Reshaping a minibinder against a flavodoxin-like protein

The starting design was a 63-residue minibinder with three helices, set against a flavodoxin-like domain-containing protein from Nocardioidaceae.

Target sequence: MRGVVVYESMFGNTEQVARAIAAGLADANAEAASVDVGHLVADDLVGCDLLVVGAPTHVFSLSRVRTREDAVRQGADPNRARTGVREWLGTLDTAFPHAHDRPPAAVFDTRAHQTRHLPGSASGRTGRVLRARGFSIVDRASFFVLDLKGPLAEGELDRARAWGRSLSDSAGADGAPPQDQRLR

Starting binder: YEPSEDMKELIAEVREAYERGGLNKGMIREMIAFTDKYLSYVKDTEEAEDFKIFREFLRKLLQ

Every structure and binding outcome described here was a computational prediction, not a measurement.

The binder lay across a site made largely of loops and bordered by arginines. On its first helix, Asp6 formed salt bridges with the target's Arg86 and Arg125, Glu9 with Arg125 and Arg128, and Glu13 with Arg128. The binder's Leu10, Met31, Phe34 and Phe54 gathered around the target's Phe60, while its Val14, Ala17, Leu23, Met27 and Glu30 covered the target loop from His117 to Pro119. Its Tyr38 and Phe51 met the target's Val59, and its Glu47 paired with the target's Arg64.

Each variant carried one or more replacements in the binder and was compared with the template, meaning the best design up to that point.

1. With Asp6Ser, Leu23Ile and Tyr41Asp, binding was expected to decrease relative to the template. Ser6 lacked the charge that had paired with the target's Arg86 and Arg125, and Asp41 gave up the tyrosine's packing against the target's Asp70. Ile23 still met the target's Pro119, but the binder shifted. Lost charge pairing was a plausible cause, although the replacements could not be judged separately.

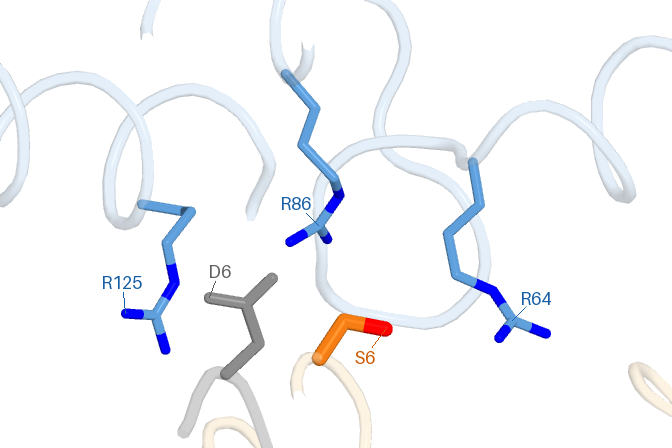
Asp6Ser is shown near the target's Arg64, Arg86 and Arg125, with the old side chain gray, the new one orange and target residues blue, as in all the close-ups. These views use one predicted model apiece and draw its polar contacts as dashes; the description keeps to bonds found in a majority of the models.

2. The predicted effect of Phe51Arg on binding was unfavorable. The phenylalanine, on the third helix, had packed against the target's Val59 and Arg64. The arginine kept Val59 and hydrogen-bonded to its backbone, but no longer packed on Arg64. A positive group probably suited this partly nonpolar, arginine-bordered spot less well than the ring.

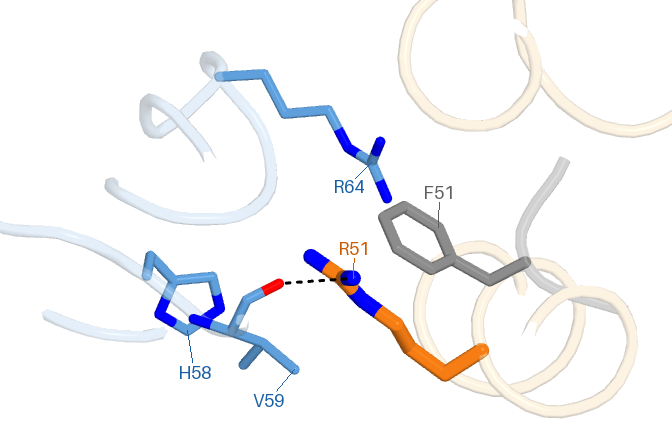
Phe51Arg is shown beside the target's His58, Val59 and Arg64.

3. Glu13Ala produced far looser predicted binding than the template. The glutamate had paired with the target's Arg128 and hydrogen-bonded to the backbone of its Gly120. A methyl group could do neither, which suggested that too much side chain had been removed. The variant could not be placed reliably on the target, so its new contacts were unknown.

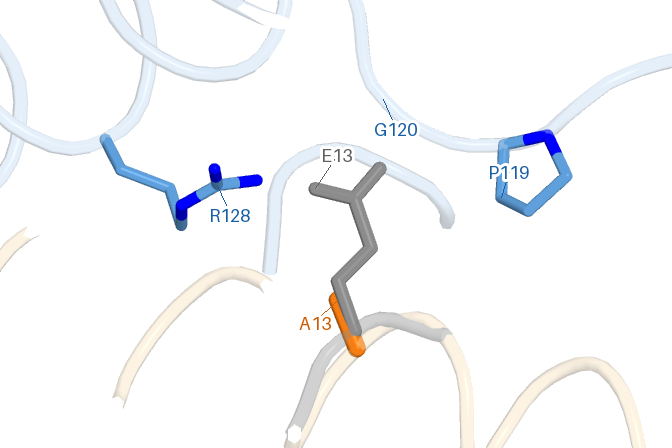
Glu13Ala, laid onto the template's pose, is shown with the target's Pro119, Gly120 and Arg128.

4. The Phe34Tyr variant was predicted to bind more strongly than the template. On the second helix, the ring kept its contacts with the target's Phe60 and Thr115 and exchanged Gln114 for Leu118. The added hydroxyl made no evident hydrogen bond, so the contacts did little to explain the gain. This variant became the template.

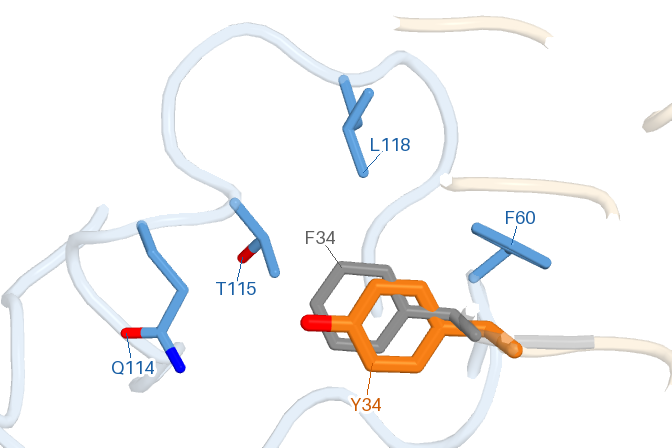
Phe34Tyr is shown among the target's Phe60, Gln114, Thr115 and Leu118.

5. The binder was changed by Leu10Gln, Leu23Val and Tyr38Phe, and modelled binding was impaired. Gln10 traded packing on the target's Phe60 for a hydrogen bond to the Val59 backbone. Phe38 kept the target's Val59 and gained His58 but left Arg66 and Thr67, while Val23 stayed on Pro119. The binder moved, losing its Glu9 salt bridge to Arg128 and its Glu13 bond to Gly120. Any of the replacements might have contributed.

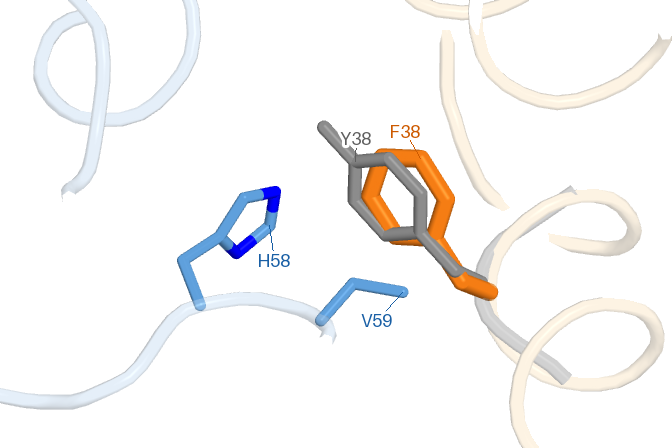
Tyr38Phe is shown by the target's His58 and Val59, with the old binder laid onto the new pose.

6. With Glu13Ile, Ala17Ser and Phe54Met, binding was expected to stay about level, and the template was kept. Ile13 packed against the target's Arg128 in place of the glutamate's polar bonds, Ser17 stayed on the target's Pro119, and Met54 lost contact with its Phe60. Set beside Glu13Ala, this suggested that bulk at position 13 could substitute for charge, though the accompanying replacements left that uncertain.

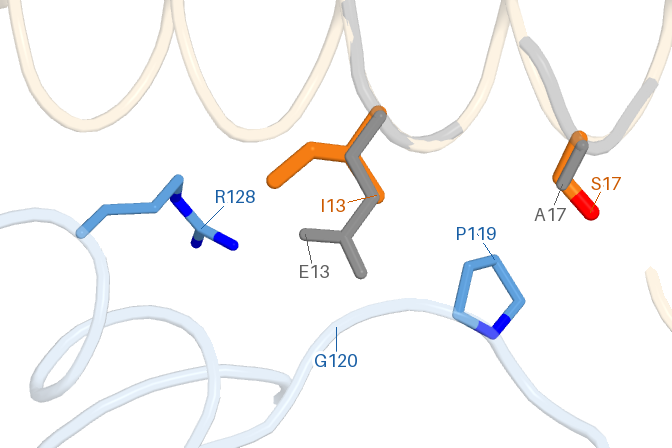
Glu13Ile and Ala17Ser are shown with the target's Pro119, Gly120 and Arg128.

7. For Phe51Trp, the computed effect on binding was unfavorable. Tryptophan packed on the target's Val59 as phenylalanine had, but the binder's nearby Glu47 stopped packing on the target's Arg64. The larger ring may have disturbed the local fit. Like arginine, it brought extra reach and a polar nitrogen to a spot that apparently needed neither.

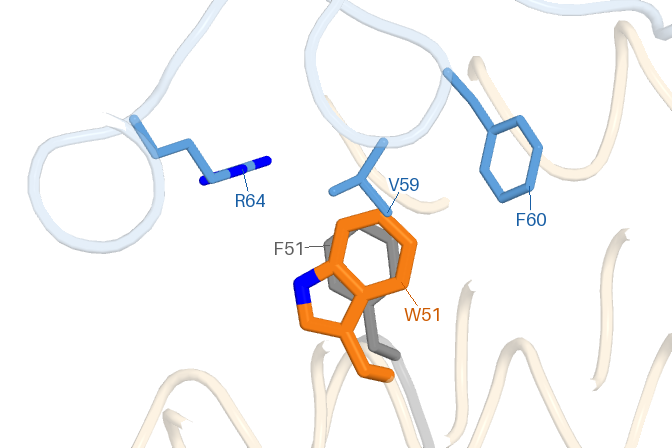
Phe51Trp is shown next to the target's Val59, Phe60 and Arg64.

8. Tyr34Ser gave roughly equivalent predicted binding, leaving the template unchanged. Serine still touched the target's Phe60 but lost Thr115 and Leu118, while the binder's Glu13 picked up the target's Pro119. That so small a residue sufficed implied that the tyrosine's wider packing was dispensable.

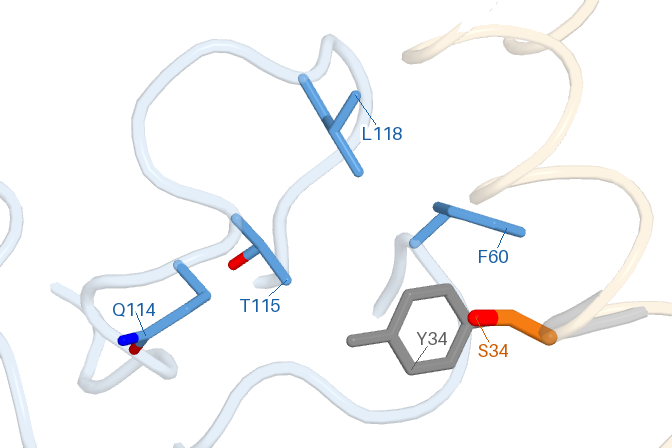
Tyr34Ser is shown with the target's Phe60, Gln114, Thr115 and Leu118.

9. The variant carrying Glu9Lys, Glu30Arg and Asp44Glu was predicted to bind far more weakly than the template. Glu9 had paired with the target's Arg125 and Arg128, whereas Lys9 put a positive charge close to Arg125. Arg30 only grazed the target's Leu118, on which the glutamate had packed, and Glu44, in a loop, lost a marginal contact with the target's Arg66. Repulsion from the arginine-rich surface was a likely cause, though neither charge reversal was tested alone.

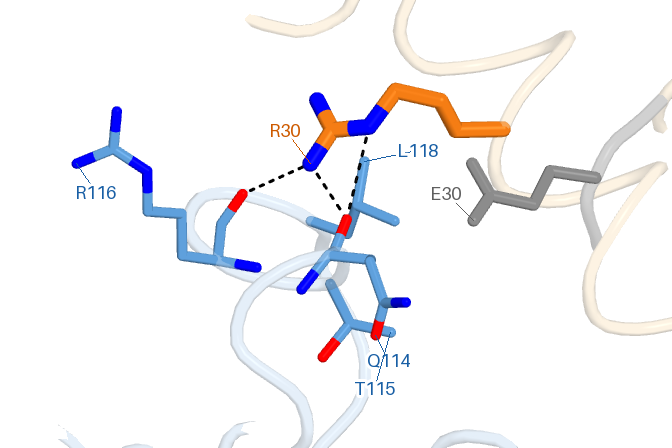
Glu30Arg is shown beside the target's Gln114, Thr115, Arg116 and Leu118.

10. Asp6Gln, Leu10Phe and Phe51Val were made together, and a large impairment of predicted binding followed. In this template, Asp6 had paired with the target's Arg64, Arg86 and Arg125; neutral Gln6 lay against Phe60 instead. Phe10 reached beyond the target's Phe60 to Leu118 and Pro119, and Val51 kept Val59. The binder shifted, and its Glu9 salt bridges and Glu13 hydrogen bond broke. The added nonpolar packing apparently could not offset these combined losses.

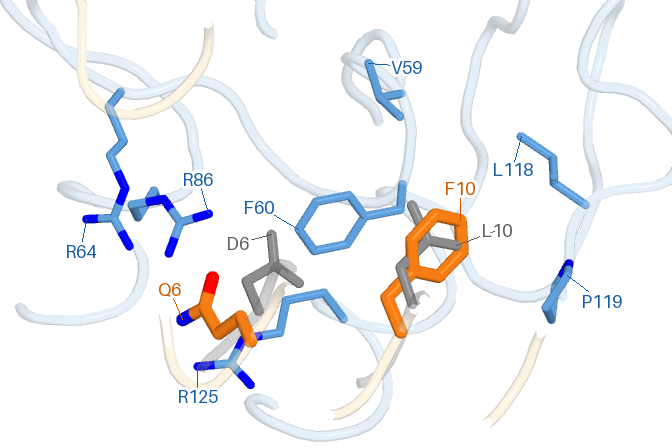
Asp6Gln and Leu10Phe are shown with target residues including Phe60, Arg64, Arg86, Pro119 and Arg125, the old binder laid onto the new pose.

11. With Tyr34Leu, binding was expected to remain about level, so tyrosine was retained. Like serine, leucine touched the target's Phe60 and let go of Thr115 and Leu118. An aromatic ring again seemed unnecessary here.

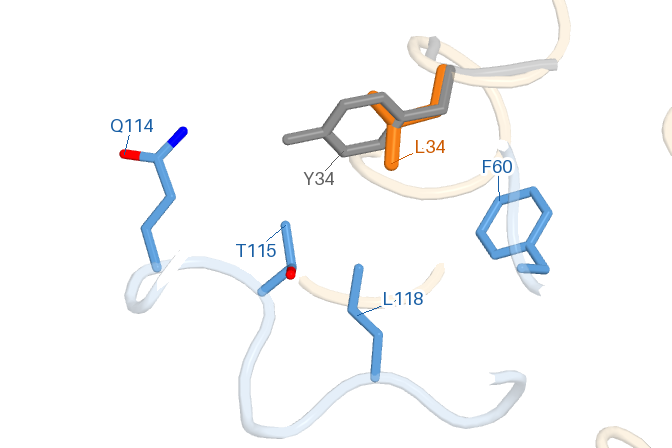
Tyr34Leu is shown among the target's Phe60, Gln114, Thr115 and Leu118.

12. The predicted effect of Asp6Glu on binding was favorable. Glutamate preserved the salt bridges with the target's Arg64, Arg86 and Arg125 and added a hydrogen bond to its Ser61. Elsewhere, the binder's Glu13 gained packing on the target's Pro119, and Tyr34 bonded to the target's Gln114. The extra methylene probably let the acid reach its partners more comfortably without sacrificing charge, as serine and glutamine had. This variant became the template.

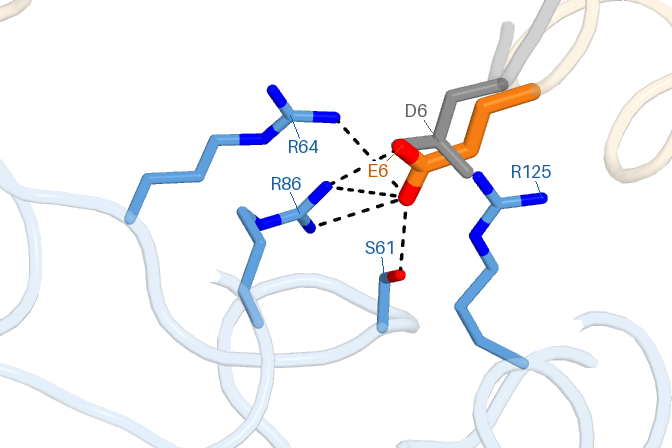
Asp6Glu is shown with the target's Ser61, Arg64, Arg86 and Arg125.

13. Asn24Ser produced modelled binding much like that of the template, which was kept. Neither side chain, in the loop between the first two helices, made a consistent contact with the target. Exchanging small polar residues there presumably left the interface alone.

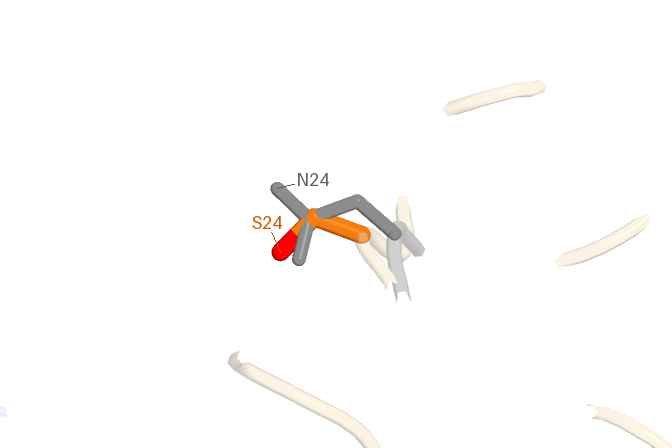
Asn24Ser is shown with no target residue close enough to be drawn.

14. The Tyr34Glu variant was predicted to bind on par with the template and was not carried forward. Glutamate lay against the target's Val59 and Phe60, giving up the packing on Thr115 and the hydrogen bond to Gln114. Even a charge was tolerated, which suggested that the tyrosine's new hydrogen bond was not essential.

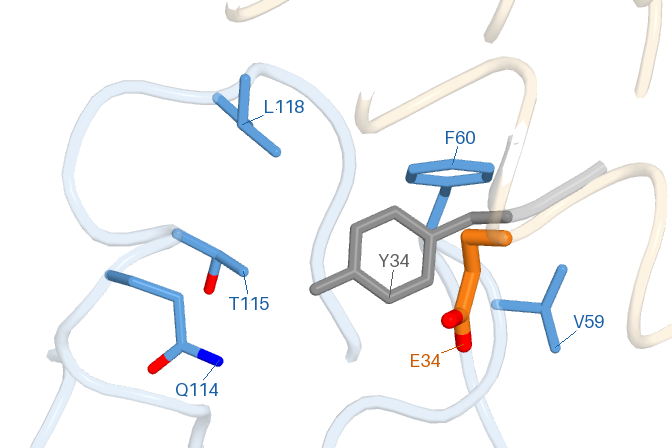
Tyr34Glu is shown near the target's Val59, Phe60, Gln114, Thr115 and Leu118.

15. The binder was changed by Glu9Asp, with essentially no net effect on computed binding, and the template stood. Glu9 had paired with the target's Arg125 and packed on Arg128; aspartate did the same and also formed a salt bridge with Arg128. Unlike position 6, this position seemed equally well served by either acid.

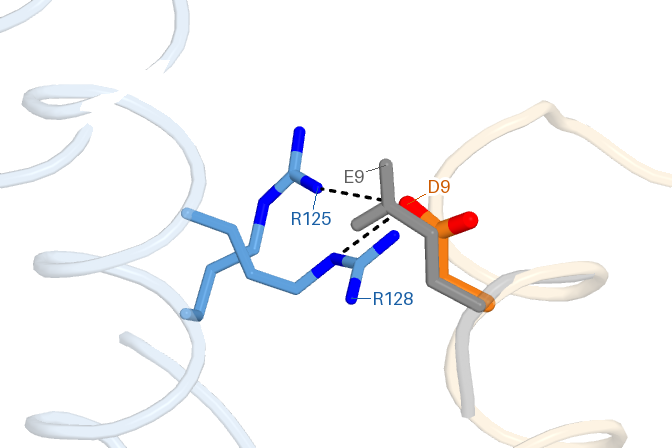
Glu9Asp is shown beside the target's Arg125 and Arg128.

16. With Tyr1His, Glu30Leu and Val42Ala, binding was expected to increase relative to the template. Position 1 stayed clear of the target. Leu30 kept the contact with the target's Leu118, a natural partner for a nonpolar side chain, and added Gln114. Ala42 packed on the target's Arg66, which valine had not consistently touched. The binder's Thr45 also met Arg66, while Tyr41 formed a backbone hydrogen bond with it and packed on the target's Thr67. The smaller alanine may have let this end of the second helix settle closer, but no single replacement could be credited. All three entered the template.

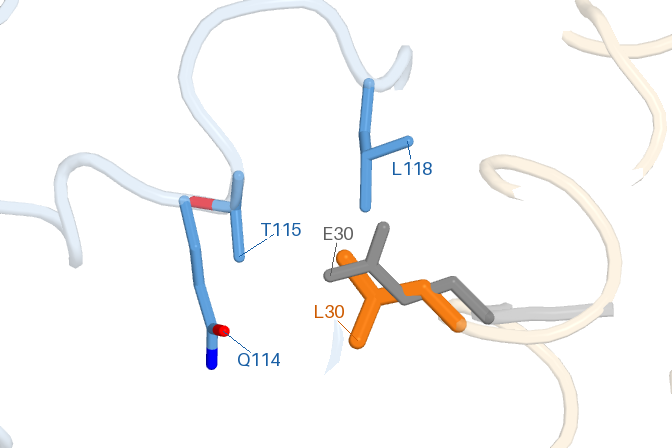
Glu30Leu is shown with the target's Gln114, Thr115 and Leu118.

17. For Tyr34Ile, the predicted effect on binding was about neutral, and tyrosine stayed. Isoleucine packed on the target's Val59 and Phe60 but left Thr115 and Gln114. The binder also lost its Tyr41 backbone bond to the target's Arg66 and its Glu47 salt bridge to Arg64, without evident cost. With such varied residues matching tyrosine, its earlier advantage over phenylalanine remained unexplained.

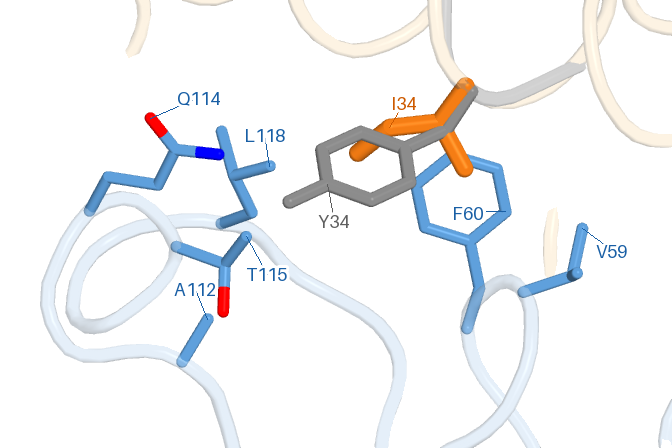
Tyr34Ile is shown among target residues including Val59, Phe60, Ala112 and Leu118.

The best design overall was variant 16, which combined Tyr1His, Asp6Glu, Glu30Leu, Phe34Tyr and Val42Ala. It had a confidently modelled interface and was predicted to bind far better than the starting design.

Final binder: HEPSEEMKELIAEVREAYERGGLNKGMIRLMIAYTDKYLSYAKDTEEAEDFKIFREFLRKLLQ

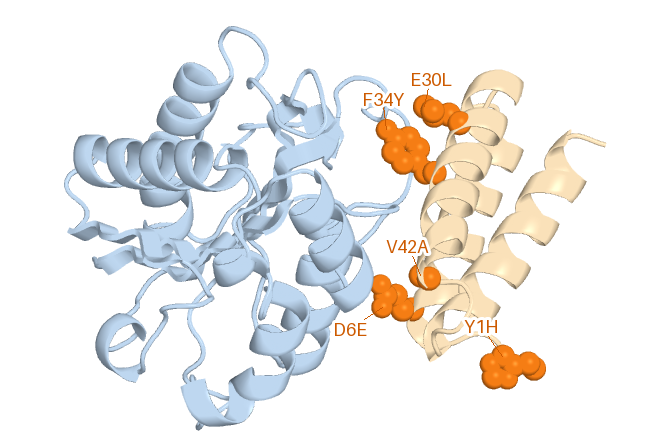
The whole final complex is shown with the target pale blue, the binder pale orange and the side chains that differ from the start as orange spheres.

For this target, the predictions favored an acidic first helix facing the arginines. Binder position 6 did best as glutamate, reaching the target's Ser61, Arg64, Arg86 and Arg125, while position 9 accepted either acid beside Arg125 and Arg128. Position 13 seemed to need a substantial side chain near the target's Arg128 and Gly120: glutamate served, as did isoleucine in one combination.

Beside these charges, the predictions favored nonpolar cover for the target's Val59, Phe60, Leu118 and Pro119. The binder supplied it with Leu10 and Phe51, along with Val14, Met27 and Met31, which were never varied. Position 34 was permissive, with tyrosine preferred to phenylalanine and matched by serine, leucine, glutamate and isoleucine. Leu30 and Ala42 were favored as part of a group, with Ala42 joining Tyr41 and Thr45 against the target's Arg66.

The clearest replacements to avoid, on these predictions, were alanine at position 13 and arginine or tryptophan at 51. On weaker evidence from combined replacements, they also argued against a neutral residue at 6, positive charges at 9 and 30, and glutamine or phenylalanine at 10.